The target, an HMA2 domain-containing protein from Desulfovibrio: MMLANLKFLKYVRSFTEGRVRLRHPALENPRIAGAAQRSLEGIPGIREVGINTQTGSVLLLYDPAVLDRETLADKGVLWAQWLDECLRDGTIRTPPSL

The starting design, a 90-residue minibinder: SFEEEVEKNIKIAFEYVENYLKERGIKLSEKFISEIYRTITDFIYDRFEEFEEEDEDEDDGDDGVNMDMIEFMVSTILRDFIREAKKENQ

In silico complex, binder last:
Amino acid sequence: MMLANLKFLKYVRSFTEGRVRLRHPALENPRIAGAAQRSLEGIPGIREVGINTQTGSVLLLYDPAVLDRETLADKGVLWAQWLDECLRDGTIRTPPSL
Amino acid sequence: SFEEEVEKNIKIAFEYVENYLKERGIKLSEKFISEIYRTITDFIYDRFEEFEEEDEDEDDGDDGVNMDMIEFMVSTILRDFIREAKKENQ
């Protein structure tokens, strides 16, 4: 019924207001990680994006007054779907507009 | 224990579901309510099992389940179920 939100939530490692950490195996590829970072940095309210390609983790610091939980989740779902496609295809696809 | 912590978080999540729906005046069928509870229960169990496995490969010092995480997870799941319930009533 609603697999996308559940799948996205499984990538979330920790969450507090203003700070979210995710892990996705596609981020171990530096070219994918670079594209992922640029797409995240374009989201209004994002303050910092830190990706560790050795673990495939990303730390997002953001302003909760600008980027609320609902918007964060909706954009996260799209971002995670794009990473799933990159991993499946073994290629870098054009990231979605976030 | 593991089971005690999981049950505590499930209870908190269910209370959040009830409050979320009440505050918004949303009524869902028994079928959707049952599916929401099952989904949340399964997710929390899976999440705690994943944390147990990761203790041996600790890369991130902030991994854990907390109230903000539960609220984020539950609200995200609920929005999908509410959206699906509205589609079926069309």
């Amino acid at each position: 019924m609603m697999l996308a939100n559940l799948k996205f939530l499984k990538y979330v490692r920790s969450f507090t207001e203003g700070r979210v950490r995710l892990r996705h195996p596609a981020l171990e590829n530096p070219r994918i990680a670079g594209a992922a970072q640029r797409s995240l940095e374009g989201i209004p309210g994002i303050r910092e994006v830190g990706i560790n390609t050795q673990t495939g983790s990303v730390l997002l610091l953001y302003d909760p007054a600008v980027l609320d939980r609902e918007t964060l989740a909706d954009k996260g779902v799209l971002w995670a779907q794009w990473l799933d496609e990159c991993l499946r295809d073994g290629t870098i696809r054009t990231p979605p507009s976030l | 224990s593991f089971e005690e912590e999981v049950e505590k978080n499930i209870k908190i999540a269910f209370e959040y579901v009830e409050n979320y729906l009440k505050e918004r005046g949303i009524k869902l069928s028994e079928k959707f309510i049952s599916e929401i509870y099952r989904t949340i229960t399964d997710f929390i169990y899976d999440r705690f099992e994943e944390f147990e496995e990761e203790d041996e490969d600790e890369d991130d010092g902030d991994d854990g389940v907390n109230m903000d995480m539960i609220e984020f997870m539950v609200s995200t799941i609920l929005r999908d179920f509410i959206r699906e319930a509205k589609k079926e009533n069309q």

The site has a hydrophobic patch formed by target Leu6, Phe8, Leu9, Val12, Phe15, Leu72 and Ala73. The binder covers it with Thr39 and Phe43 from helix 2 and Met69, Phe72, Met73, Thr76 and Ile77 from helix 3. Beside the patch, the target's strands present Arg13, Arg19 and Arg21 to acidic residues in binder helix 2 and the following loop. Helix 3 also forms salt bridges with target Arg69, Glu70 and Asp74.

All structures and binding effects here come from computation rather than experiment. Each mutant is compared with the parent, meaning the best design so far.

## Mutant 1

Phe43Val/Phe72Tyr/Asp80Asn has a large negative predicted effect. In the parent, binder Phe43 rests against target Leu9 and Lys10, Phe72 sits among target Phe8, Leu9, Phe15 and Leu72, and Asp80 hydrogen-bonds to target Asn5. The mutant cannot be placed reliably, so its contacts are unknown. A smaller side chain at 43 or a buried hydroxyl at 72 could spoil the packing, but the replacements cannot be judged separately.

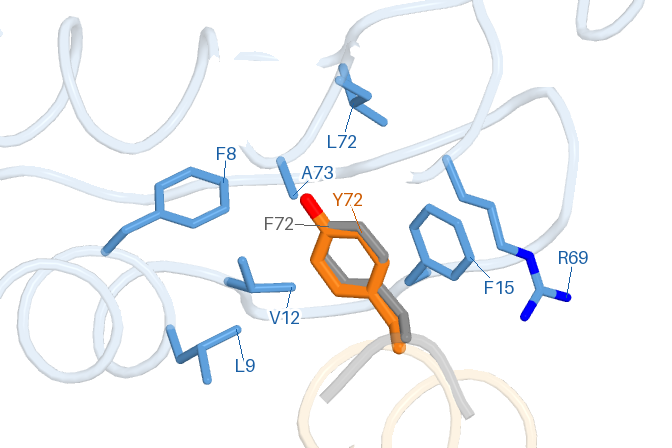
Phe72Tyr among target Phe8, Leu9, Phe15 and Leu72, with the old side chain gray, the new one orange and target residues blue. Throughout, dashed lines are the polar contacts of just the one model drawn; the discussion ignores those that don't recur across predictions.

## Mutant 2

With Glu50Asn/Asp59Glu, predicted binding is stronger. Binder position 50, in helix 2, gives up only marginal contact with target Lys10 and Arg13. In the loop, Asp59 lies against target Thr55, whereas Glu59 forms a salt bridge with target Arg19, perhaps through its longer reach. Binder Asp55 and Asp57 also gain polar contacts, while Glu54 and Arg79 lose salt bridges. Either replacement may be responsible, and both are carried forward.

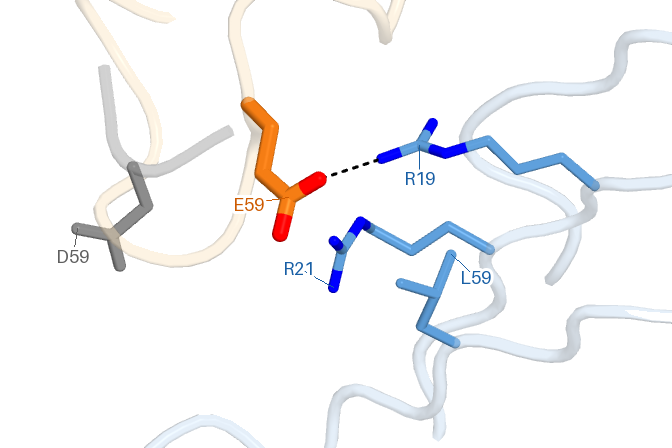
Asp59Glu near target Arg19, Arg21 and Leu59, with the old binder laid onto the new pose.

## Mutant 3

Ile77Pro/Arg79Gln makes predicted binding much weaker. Pro77 still reaches the target's leucines, but proline lacks a backbone NH and may distort helix 3; nearby, binder Met73 loses contact with target Leu9. Gln79 stays against target Glu70 but cannot keep the arginine's salt bridge to target Asp74. Both changes are plausible costs.

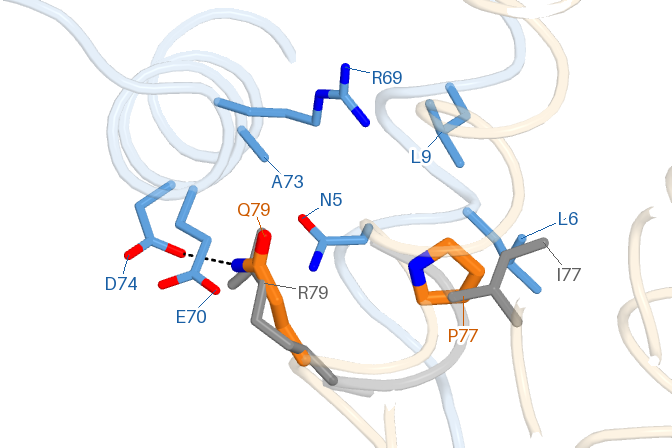
Ile77Pro and Arg79Gln with target Leu6, Leu9, Glu70 and Asp74.

## Mutant 4

Lys27Thr leaves predicted binding about the same. Neither side chain at this binder loop position makes lasting contact with the target, which fits the result. The parent keeps Lys27.

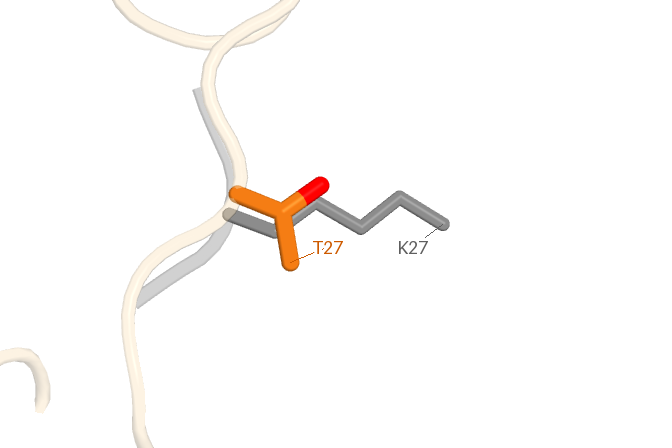
Lys27Thr, with no target residue near enough to draw.

## Mutant 5

For Asp57Ser/Phe72Leu/Met73Lys, the predicted effect is strongly negative, and no dependable bound structure emerges. The parent's Asp57 hydrogen-bonds to target Asn52 and Thr55, while its Phe72 and Met73 both cover target Leu9. Leucine offers less surface than phenylalanine, and lysine brings a charge to a hydrophobic patch. Either could hurt, as could shortening residue 57.

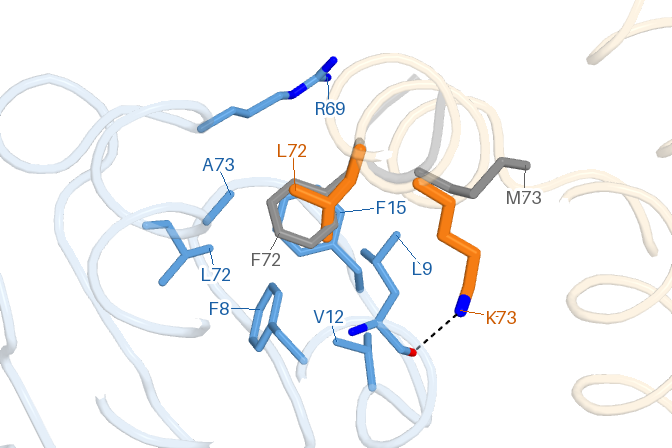
Phe72Leu and Met73Lys beside target Phe8, Leu9, Val12 and Phe15.

## Mutant 6

Asp57Gln/Glu58Gln/Asp68Phe gives weaker predicted binding. Both glutamines disengage, removing the hydrogen bonds of binder Asp57 and the salt bridge from Glu58 to target Arg13. In helix 3, Phe68 still lies on target Phe15 and Thr16 but loses the aspartate's hydrogen bond to the backbone of target Glu17. Removing so much negative charge opposite an arginine-rich surface may explain the decline.

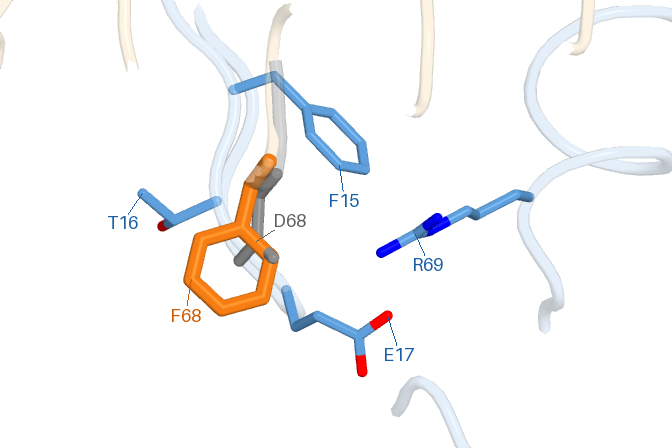
Asp68Phe with target Phe15, Thr16, Glu17 and Arg69.

## Mutant 7

The predicted effect of Asp62Thr/Asp63Pro/Glu71Lys is neutral, and the parent stays. Binder position 62 loses salt bridges to target Arg19 and Arg21, Pro63 only grazes target Ser14, and position 71 loses its pairing with target Arg69. Meanwhile binder Glu58 and Asp60 take up target Arg21 and Arg19, which suggests that the loop's acids can stand in for one another.

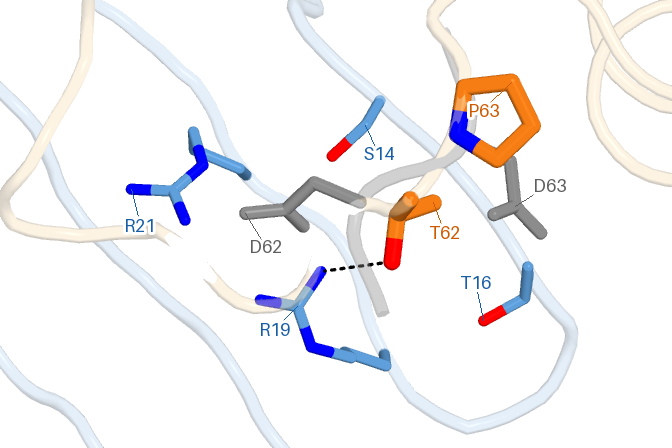
Asp62Thr and Asp63Pro near target Ser14, Thr16, Arg19 and Arg21.

## Mutant 8

Asp68Asn/Phe81Leu weakens predicted binding. Asn68 stays against target Phe15 and Thr16 without the hydrogen bond to the Glu17 backbone. Further along helix 3, Phe81 contacts target Leu3, whereas the smaller Leu81 meets target Met2. The cost could lie in the lost ring or the altered polar group; this pair alone cannot tell us which.

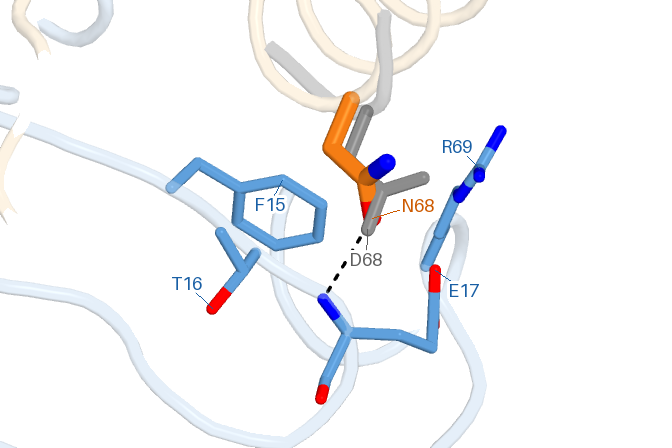
Asp68Asn beside target Phe15, Thr16, Glu17 and Arg69.

## Mutant 9

With Glu52Met/Glu58Leu/Phe81Trp, predicted binding hardly changes, so none is kept. Binder positions 52 and 58 lose their salt bridges to target Arg13, but Glu59 gains one to target Arg21, possibly compensating. Trp81 preserves an aromatic contact with target Leu3.

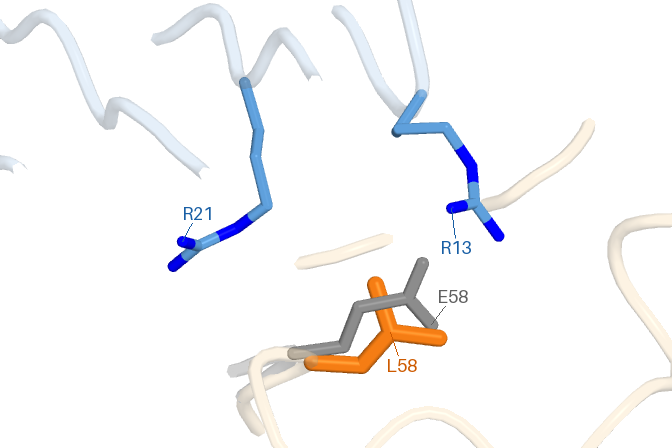
Glu58Leu with target Arg13 and Arg21.

## Mutant 10

Glu59Asp/Phe72Thr/Arg79Ser yields far weaker predicted binding, and the binder's placement becomes uncertain. In the parent, Glu59 pairs with target Arg19 and Arg79 with target Asp74. The starting design docks with Asp59, so suspicion falls mainly on the other replacements. Threonine is probably too small and polar to fill the space of the Phe72 ring.

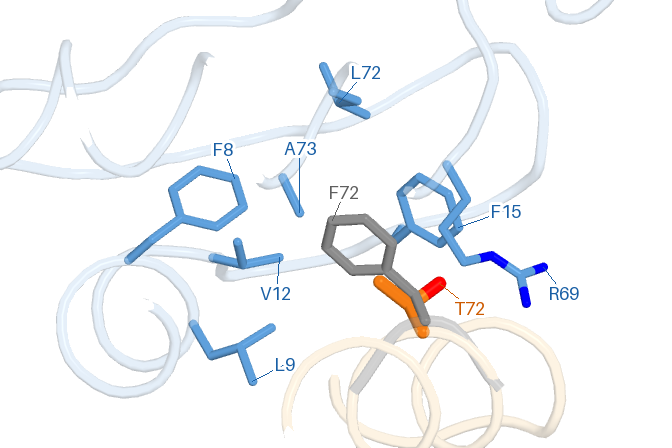
Phe72Thr among target Phe8, Leu9, Phe15 and Leu72.

## Mutant 11

The predicted effect of Phe43Val/Phe72Asn is large and negative. Both of the parent's rings border target Leu9, and without them no trustworthy complex is modelled. Every mutant so far that alters binder Phe72 behaves this way. That points to an anchoring role, although the position has not been changed alone.

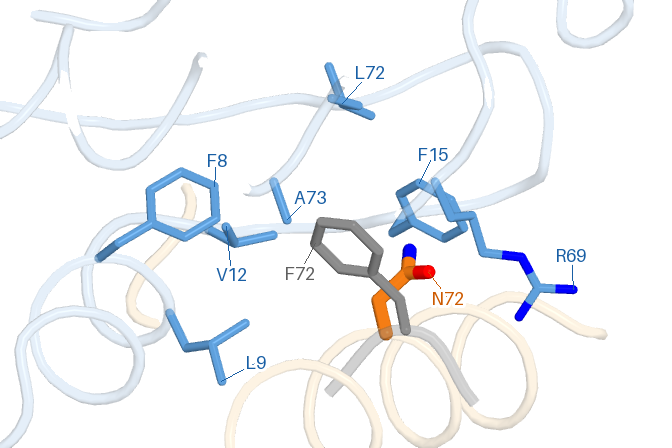
Phe72Asn near target Phe8, Leu9, Phe15 and Leu72, with the mutant laid onto the parent's pose.

## Mutant 12

Asp63Asn has essentially no predicted effect and is not adopted. Neither residue holds a persistent contact with the target, so this particular charge in the binder's loop appears dispensable here.

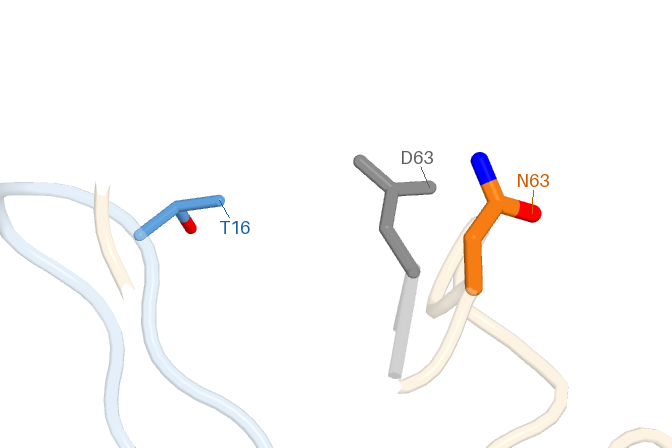
Asp63Asn near target Thr16.

## Mutant 13

After Asp68Pro, predicted binding is about level with that of the parent, which stays. Pro68 keeps contact with target Phe15 but loses Thr16 and the hydrogen bond to the Glu17 backbone. Relief of charge repulsion from target Glu17 may offset this, and proline is often tolerated near the start of a helix. The lost hydrogen bond alone is thus unlikely to explain mutants 6 and 8.

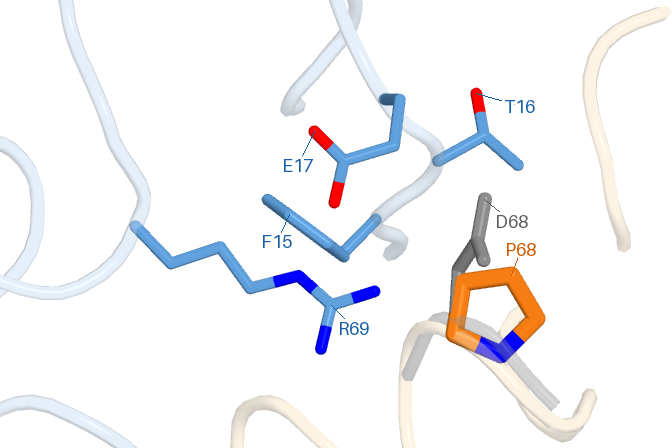
Asp68Pro with target Phe15, Thr16, Glu17 and Arg69.

## Mutant 14

Asp80Glu has a positive predicted effect. In helix 3, Asp80 touches target Leu3 and hydrogen-bonds to the backbone of target Asn5. Glu80, one methylene longer, bonds to the Asn5 side chain and lies against target Leu6. Binder Phe43 gains contact with target Met2 and Phe81 with target Leu6, while Thr39 and Thr76 lose contacts. A better fit around the target's N-terminal helix seems to outweigh the approach to negatively charged target Asp74. This mutant becomes the parent.

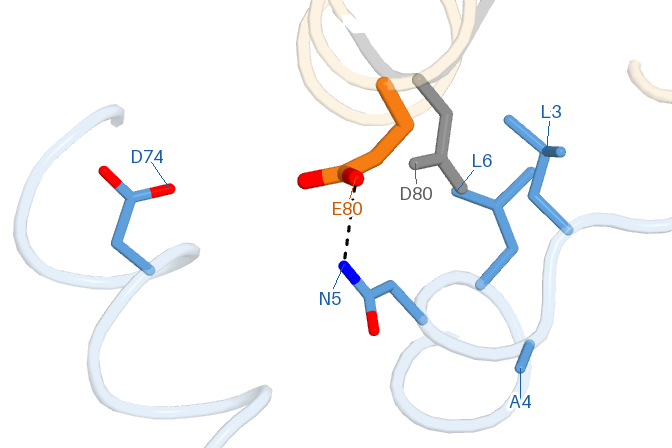
Asp80Glu with target Leu3, Asn5, Leu6 and Asp74.

## Mutant 15

Asp55Ala/Met69Leu/Phe81Tyr strengthens predicted binding. Ala55 gives up a salt bridge to target Arg23, Leu69 keeps target Phe15 but not Val12, and Tyr81 covers target Leu3 and Leu6 just as phenylalanine does. Elsewhere, binder Glu54 regains its salt bridge to target Arg13, while Phe43 and Phe72 lose some packing. These mixed changes do not clearly explain the gain. All three replacements pass into the new parent.

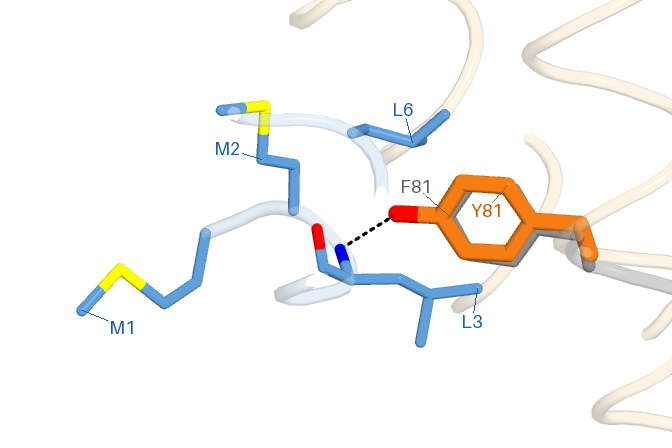
Phe81Tyr beside target Met1, Met2, Leu3 and Leu6.

## Mutant 16

Glu84Arg makes no appreciable difference to predicted binding and is set aside. The helix 3 glutamate leans on target Leu3, which the arginine only brushes. Other contacts shift both ways, and charge seems to matter little opposite this nonpolar residue.

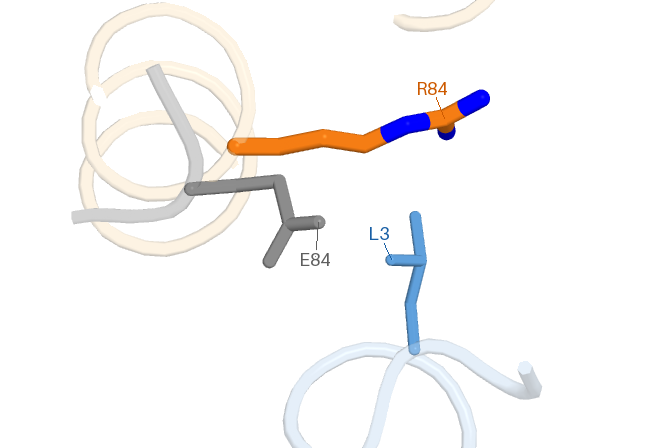
Glu84Arg next to target Leu3.

## Mutant 17

With Arg47Trp, predicted binding is weaker. Arg47, in binder helix 2, lies along target Arg13 and hydrogen-bonds to its backbone despite their like charges. Tryptophan loses both interactions and makes only glancing contact with target Val12, and binder Glu58 also loses contacts. The position appears to suit a long, flexible hydrogen-bond donor better than a rigid ring.

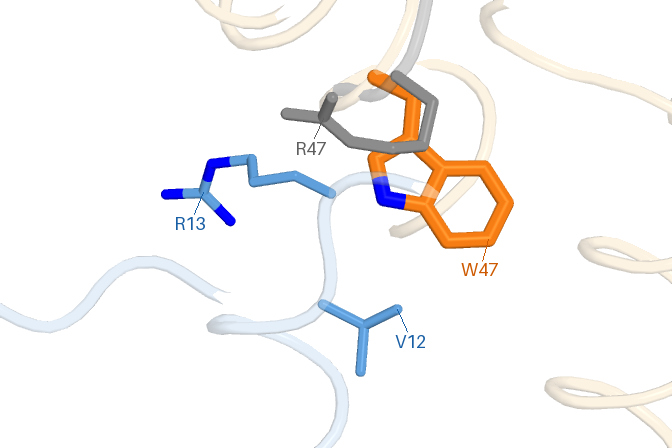
Arg47Trp with target Val12 and Arg13.

## Mutant 18

For Asp63Gly/Asp68Glu/Arg83Lys, the predicted effect is negative. In this parent, Asp63 hydrogen-bonds to target Ser14 and Thr16, and glycine keeps neither bond. Glu68 retains the backbone bond to target Glu17 but lacks the aspartate's salt bridge to target Arg69. Arg83 spans target Glu70 and Asp74, whereas lysine, with its smaller charged group, reaches only Asp74. These losses may add up.

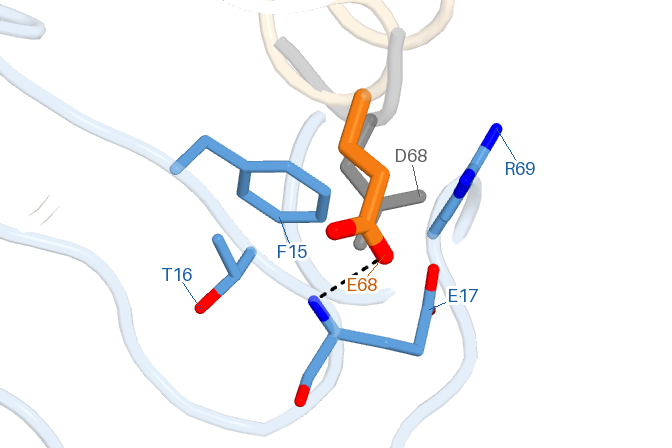
Asp68Glu beside target Phe15, Thr16, Glu17 and Arg69.

## Mutant 19

Arg38Pro is neutral in its predicted effect and is not retained. Binder Arg38 only skims target Met1; proline loses that contact, and neighbouring Thr39 leaves target Met2. The peripheral location may explain the tolerance, though the contacts do not show why helix 2 accepts a proline.

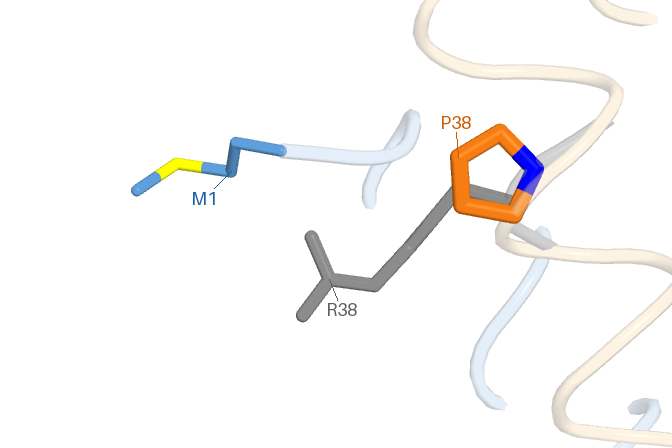
Arg38Pro near target Met1.

## The resulting design

The best design is mutant 15, which carries Glu50Asn/Asp55Ala/Asp59Glu/Met69Leu/Asp80Glu/Phe81Tyr. Its predicted binding is far stronger than that of the starting design, and its interface is modelled with confidence.

Its sequence: SFEEEVEKNIKIAFEYVENYLKERGIKLSEKFISEIYRTITDFIYDRFENFEEEAEDEEDGDDGVNMDLIEFMVSTILREYIREAKKENQ

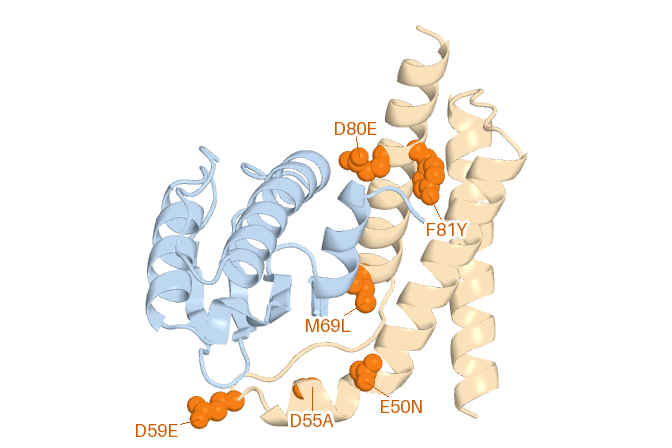
The final complex, with the target pale blue, the binder pale orange and side chains that differ from the start as orange spheres.

## What the target wants

The predictions favor a hydrophobic centre, with binder Phe72 against target Phe8, Phe15 and Leu72, supported by Phe43, Leu69 and Ile77. Near the target's N-terminus they favor glutamate over aspartate at binder position 80, the only gain traced to a single replacement, and probably an aromatic ring at 81.

Around this centre they favor complementary polar groups: binder Arg47 at the backbone of target Arg13, arginines at 79 and 83 facing target Glu70 and Asp74, and an acidic stretch from 54 to 63 facing the target's strand arginines. Some of those acids are dispensable, apparently because their neighbours take over.

The changes to avoid are tryptophan at 47 and, judging from combined replacements, loss of the phenylalanines at 43 and 72, lysine at 73, proline at 77, and removal of the acids at 57, 58 and 68 together.